The binder covered a largely nonpolar surface of its target, an SRPBCC family protein from Actinomycetes: an exposed strand edge, neighbouring loops bearing tryptophan and proline, and a leucine-rich helical patch. Every structure and outcome described here was computed, and none came from an experiment.

Target sequence: MIEVTRNVPVEPEHVFAVLADGWSFAGWVVGASHIRAVDEGWPEVGTRIHHSVGPWPAAIEDVTTVTAMRPNAAITLDARLWPVGAARVEITLRPSPGGGTHVVMAEEVVRGLGRLAPGALQALLLKPRNDESLRRLEAIAVGRVRQPHPPASG

Starting design, an 82-residue minibinder: DPLIEYIVKVEIFDEDGRILSSETRRILAKNVFELAEKIREWVMELVMGVPTPSKRLLVKAWVYDKDGNFLVYEYTYVRLHN

Predicted starting complex, target first:
């Protein structure tokens, strides 16, 4: 698997809260453009984010499915992007000794055209994209801690 | 970098399962990621060119190497916003 890592200056539960917000997916995952729906119960195993990409008025519709999950600690996704195929994406969160979170994002193309590519080519294309995704994930998580949403009015 | 030849078959179906297009094309690409981009571009051209009242099309793609050996099959849905 191709890995990228990032130290994020908030605790694991705050990082996981962004992962658990399926509607935020387009805001941090590089290449995601539009979220059509998030299954009730996301990120329980088997739930999906329904997303699309393409120039209006036509859009390719695909899904990303949770295949494994440990609250505040890990999520594994089957992420589809036709016709490249599907990738297994594993995100793990470990508390850092001085505070914050060590995030590891590992990705491997497991179905479709992309699995035919040499590992060096996969790394060349995936690493910069996933580095940027982790930078965006940090920004959202930190932003939410520093500027939380106002409480719902009764 | 040398180009690699692939054979790509695309079938497009309406919401009722009726075939709207069936096309095969040889595509040259530097690698499979460039191939994927070319397949997406071609499919978007096909779906935009097919007159249909359907709002959601099923697209199937088969990819073969230059010698006709099967490499991969993938499908997706394309939404039309008319």
């Amino acid at each position: 698997m191709i890995e990228v890592t990032r130290n994020v200056p908030v605790e694991p539960e705050h990082v996981f809260a962004v992962l658990a917000d399926g509607w935020s997916f387009a805001g941090w995952v590089v290449g995601a453009s539009h979220i059509r729906a998030v299954d009730e119960g996301w990120p329980e195993v088997g739930t999906r984010i329904h997303h699309s990409v393409g120039p209006w008025p036509a859009a390719i519709e695909d899904v990303t499915t949770v295949t494994a999950m440990r609250p505040n600690a890990a999520i594994t996704l089957d992420a589809r992007l036709w016709p490249v195929g599907a990738a297994r994406v594993e995100i793990t969160l470990r508390p850092s000794p001085g505070g914050g979170t060590h995030v590891v994002m590992a990705e491997e193309v497991v179905r479709g055209l992309g699995r035919l590519a040499p590992g060096a080519l996969q790394a060349l294309l995936l690493k910069p994209r996933n580095d940027e995704s982790l930078r965006r994930l940090e920004a959202i998580a930190v932003g939410r801690v520093r500027q939380p949403h106002p409480p719902a009015s009764g | 970098d040398p180009l690699i030849e692939y054979i790509v078959k695309v079938e497009i179906f309406d919401e009722d399962g009726r075939i709207l297009s069936s096309e095969t094309r040889r595509i040259l690409a530097k690698n499979v990621f460039e191939l994927a981009e070319k397949i997406r571009e071609w499919v978007m051209e096909l779906v935009m060119g097919v007159p249909t009242p359907s709002k959601r099309l099923l697209v199937k793609a088969w990819v073969y190497d230059k010698d006709g050996n099967f490499l991969v099959y993938e499908y997706t849905y394309v939404r039309l916003h008319n």

The binder's fourth strand and the loop after it paired with the target's backbone at P57, A59 and E61. Its first helix lay across the target from L121 and L125, over W82 and P83, to P55. Each round applied swaps to the running best, initially this design. Swaps always refer to binder residues.

Round 1 tried H81N, on a loop histidine that touched target W56 and P57 and shared a backbone hydrogen bond with the latter. Predicted binding was essentially unchanged, and the swap was not kept. Asparagine lost W56 but preserved the bond, suggesting that the backbone mattered more here than the ring.

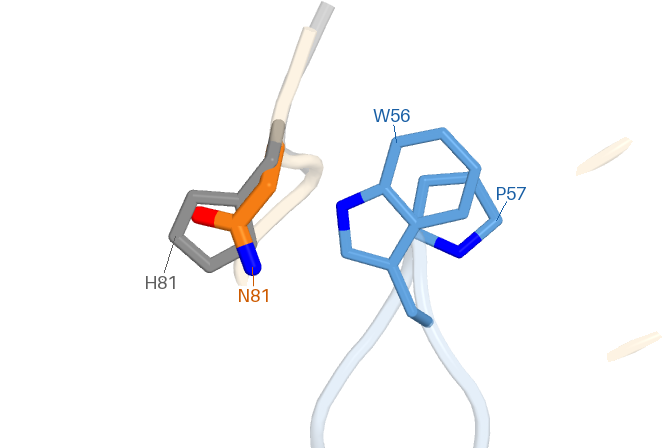
H81N beside target W56 and P57, with the old side chain gray, the new one orange and target residues blue. Only one of the repeated predictions is pictured each time, with dashes for its possible hydrogen bonds; the discussion ignores those that don't recur across predictions.

Round 2 combined F33Y/M44S/H81N. On the binder's helix, F33 sat among target V84, G114, A117, L121, Q122 and L125, while M44 covered target P55, A58 and I60. The set was expected to hurt and was dropped. Tyrosine lost G114 and Q122, and serine only grazed P55 and A58. Since H81N alone had been neutral, the cost probably came from the helix, where both swaps brought hydroxyls to nonpolar surfaces.

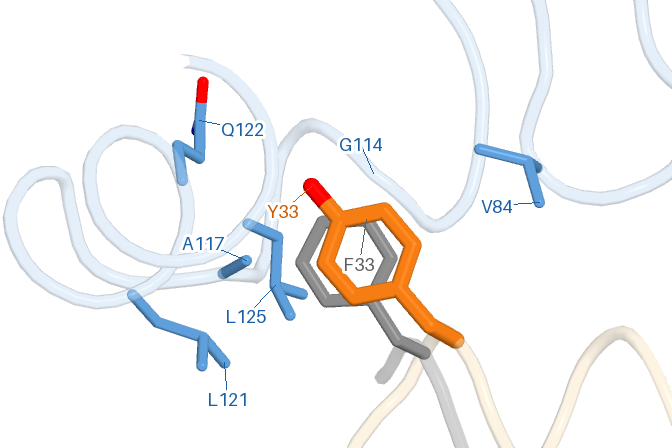
F33Y among target V84, G114, A117, L121, Q122 and L125.

In round 3, R56M/L71E/R79I replaced the arginines that formed salt bridges with target E61, along with a leucine resting on target L116. It was predicted to destabilize the complex and was discarded. The salt bridges vanished, although I79 retained the backbone bond to target A59 and E71 still met L116. Lost charge pairing was a plausible cause, as was a carboxylate beside leucine.

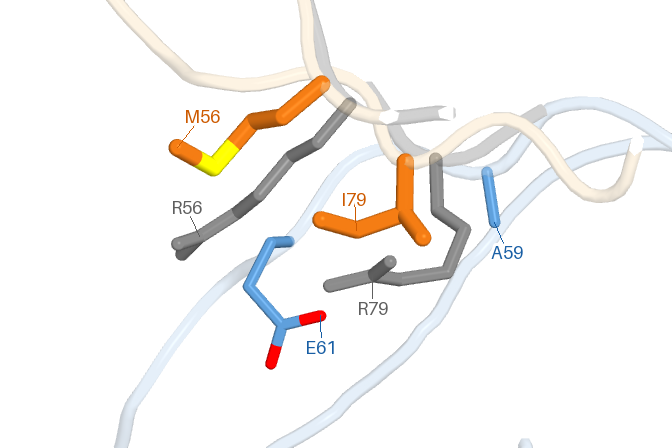
R79I and R56M with target A59 and E61.

Round 4 introduced A36V/V59A/L71Y, where the old residues touched target P83 and V84, W82, and L116, respectively. These swaps were expected to hurt, so the running best stood. Binder V36 additionally reached target L113 and Y71 stayed on L116, but the new alanine let go of W82, and binder F33 lost target V84 and G114. Valine's extra bulk may have nudged the helix while alanine left a gap.

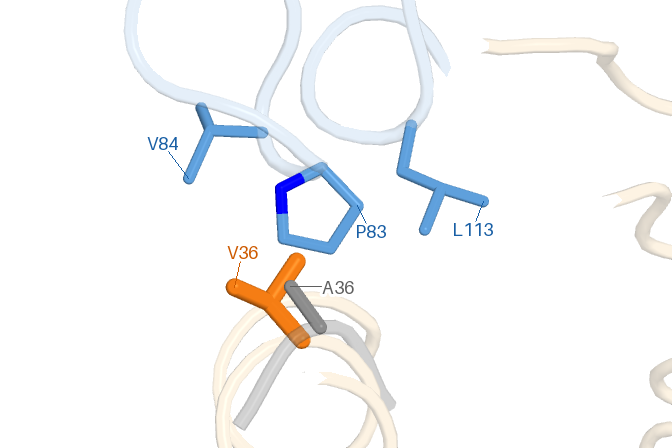
A36V near target P83, V84 and L113.

Round 5 made the single swap L80R, at a strand residue lying against target A58. It was predicted to make little difference and was not retained. Arginine merely brushed target P57 and A58, which suggested that the leucine's contact contributed little.

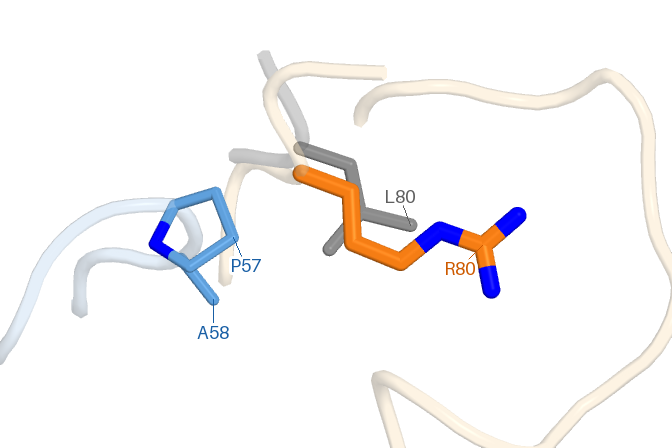
L80R alongside target P57 and A58.

Round 6 altered the fourth strand with V72F/T76M/V78T. V72 had touched target G112 and L113, T76 had met target I60 and W82 and bonded to the E61 backbone, and V78 had rested on I60. The combination was predicted to destabilize the complex severely and was rejected. The binder could not be placed reliably, leaving no contacts to interpret. Crowding by the larger side chains was one possibility.

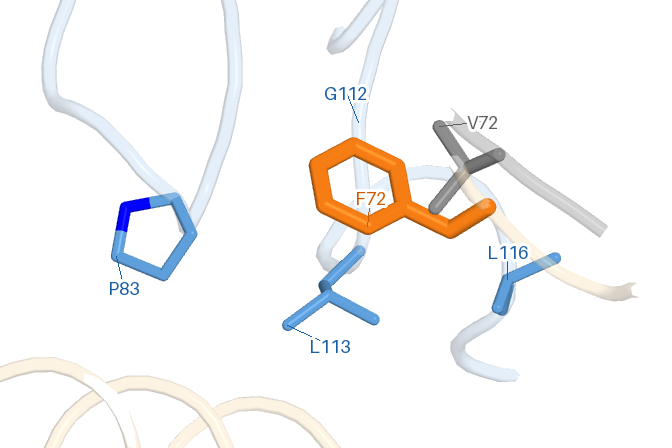
V72F with target P83, G112, L113 and L116.

Round 7 tested Y75I, on a strand tyrosine that only skimmed target R80 and W82. The swap was expected neither to help nor to hurt, and tyrosine stayed. Isoleucine made similarly faint contact, and binder E74 picked up target P83. The aromatic ring appeared dispensable.

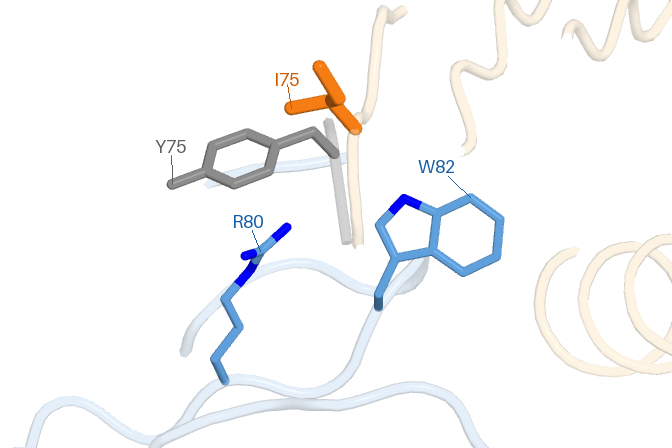
Y75I near target R80 and W82.

Round 8 changed the same lightly touching tyrosine with Y75P. This was predicted to stabilize the complex, and the design became the running best. Proline also only skimmed target R80 and W82, so contacts did not explain the gain. Because isoleucine had made no difference, proline's restriction of the backbone may have favored a shape suited to the target.

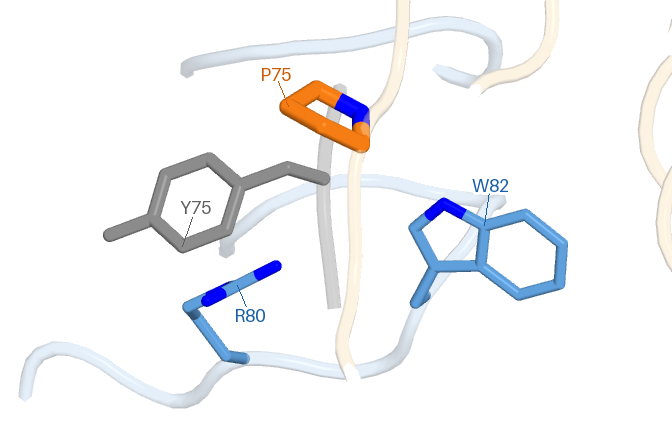
Y75P near target R80 and W82.

Round 9 applied F33Y/R40K/L80I. F33 occupied the target's helical patch, R40 lay over target I60, W82 and P83, and L80 met target A58. Predicted stability stayed about level, and none of the swaps was kept. Lysine and isoleucine preserved their predecessors' contacts, while tyrosine lost only target G114. This apparent tolerance of tyrosine pointed to M44S as the likelier liability in round 2.

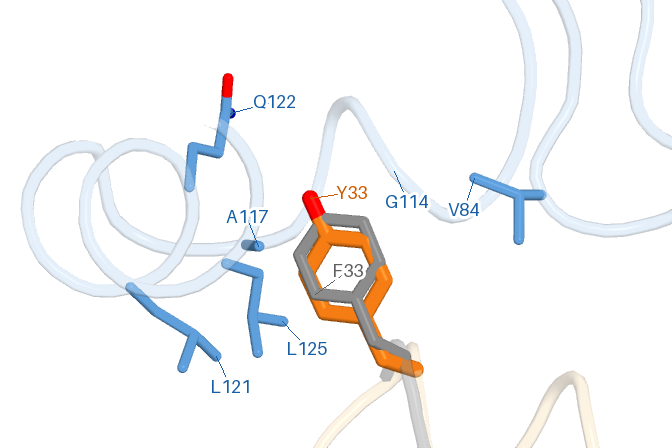
F33Y surrounded by target V84, G114, A117, L121, Q122 and L125.

Round 10 brought F33W/I39F/R40N, revisiting positions 33 and 40 and changing an isoleucine that touched target W82 and P83. It was expected to hurt badly and was set aside. Tryptophan lost target G114 and A117, F39 added target L113, and asparagine hardly reached I60 and W82. Binder N31, A36 and M44 also shed contacts, as though added bulk and a shortened side chain had together unseated the helix.

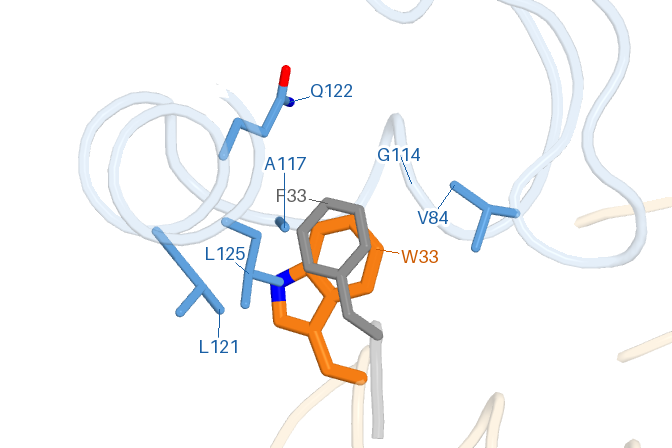
F33W amid target V84, G114, A117, L121, Q122 and L125.

In round 11, A36F/P75I/L80F replaced the alanine against target P83 and V84, the proline near target R80 and W82, and the leucine on target A58. A large destabilization was predicted, and the running best was unchanged. No dependable binding arrangement emerged. Removing proline probably surrendered its benefit, and phenylalanine may not have fitted the space occupied by alanine.

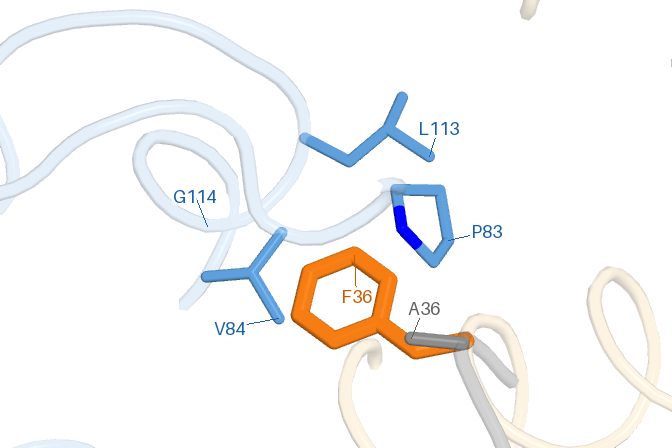
A36F beside target P83, V84, L113 and G114.

Round 12 tried V72N/P75V/T76W, changing that proline, the valine on target G112 and L113, and the threonine on target I60 and W82. The trio was expected to hurt and was not adopted. N72 gained a hydrogen bond to target R115 and W76 still touched I60 and W82, but binder I39 and V43 both lost W82. The bulky indole may have displaced the helix, adding to the likely cost of losing proline.

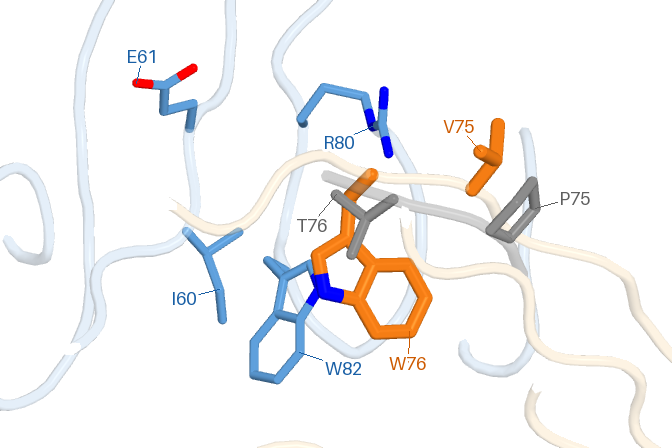
T76W and P75V with target I60, E61, R80 and W82.

Round 13 made M44D/T76Y/R79D. M44 had covered target P55, A58 and I60, T76 had touched target I60 and W82, and R79 had paired with target A59 and E61. The swaps were predicted to destabilize the complex greatly and were abandoned. D44 held only A58, and D79 lost both the backbone bond and the salt bridge, although Y76 kept its neighbours and bonded to the E61 backbone. Aspartate likely suited neither site, being costly to bury at one and repelled by E61 at the other.

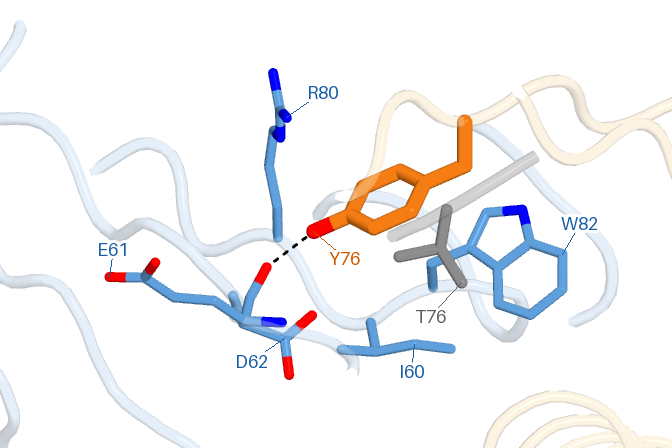
T76Y among target I60, E61, D62, R80 and W82.

Round 14 introduced V43M/M44F/H81E. V43 had touched target W82, M44 had lain on target P55, A58 and I60, and H81 had met target P57. The set was expected to help, and all of it entered the running best. M43 now spanned I60 and W82, F44 extended the methionine's coverage to target G54 and A59, and E81 kept the backbone bond to P57. Fuller nonpolar packing was the likely reason, though no swap was tested alone.

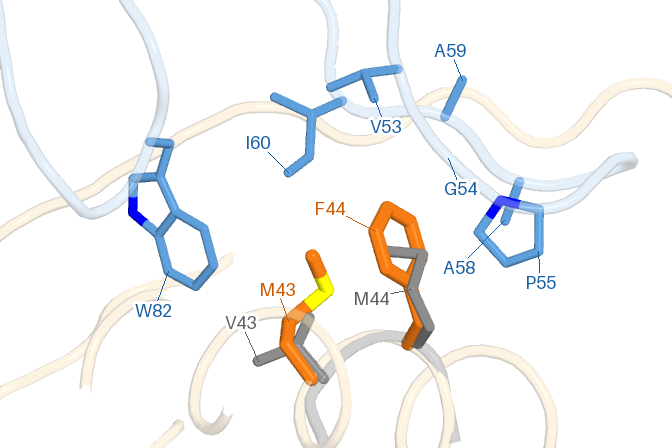
M44F and V43M with target G54, P55, A58, A59, I60 and W82.

Round 15 tested F33L/T76S/E81Q, at the phenylalanine in the target's helical patch, the threonine on target I60 and W82, and the glutamate bonded to target P57. It was predicted to destabilize the complex and went no further. Leucine reached only target L121 and L125, serine lost I60 while bonding to the target's E61 backbone, and glutamine stayed on P57. The smaller side chains at 33 and 76 probably left their sites underfilled.

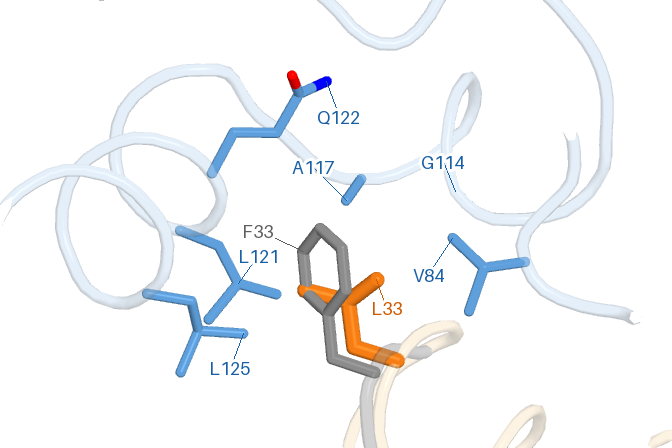
F33L facing target V84, G114, A117, L121, Q122 and L125.

Round 16 combined R40K/L71V/E74D. R40 had lain over target I60, W82 and P83 and bonded to the W82 backbone, L71 had grazed target L116, and E74 had hydrogen-bonded to target W82 and G112. Together the swaps were expected to help, and they were carried forward. K40 retained I60 and P83, V71 lightly met target L113 and L116, and D74 gave up G112 but kept its backbone bond to W82 and settled against that residue. Shorter side chains may have fitted with less strain, but the contacts offered no clear explanation.

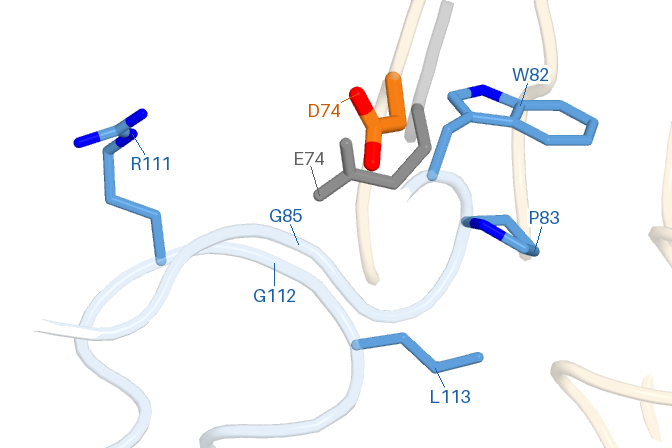
E74D near target W82, P83, G85, R111, G112 and L113.

The best design overall came from round 16. It carried R40K/V43M/M44F/L71V/E74D/Y75P/H81E and was predicted to bind far better than the starting design, with a confidently modelled interface.

Final sequence: DPLIEYIVKVEIFDEDGRILSSETRRILAKNVFELAEKIKEWMFELVMGVPTPSKRLLVKAWVYDKDGNFVVYDPTYVRLEN

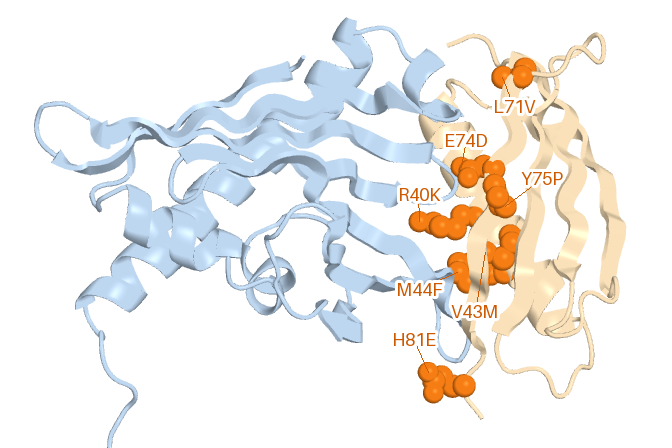
The final complex, with the target pale blue, the binder pale orange and side chains that differ from the start as orange spheres.

The predictions favored a binder helix whose nonpolar side chains matched the space available. That meant phenylalanine at 33 for the target's helical patch, with tyrosine apparently tolerated, and a small alanine at 36 against target P83 and V84. Methionine at 43 and phenylalanine at 44 together covered the target surface around I60, while lysine or arginine at 40 had the length to reach P83.

Along the binder's fourth strand and the following loop, the predictions favored intact backbone pairing at 77, 79 and 81, compact branched residues at 72, 76 and 78, and proline at 75, the only gain traced to a single swap. Arginines at 56 and 79 complemented target E61. Side chains at 80 and 81 were more forgiving, and K40, V71 and D74 were supported as a group. The features to avoid, all inferred from combined swaps, were extra bulk at 36, 72 or 76, tryptophan or leucine at 33, short polar residues at 40 or 44, and negative charge facing target E61.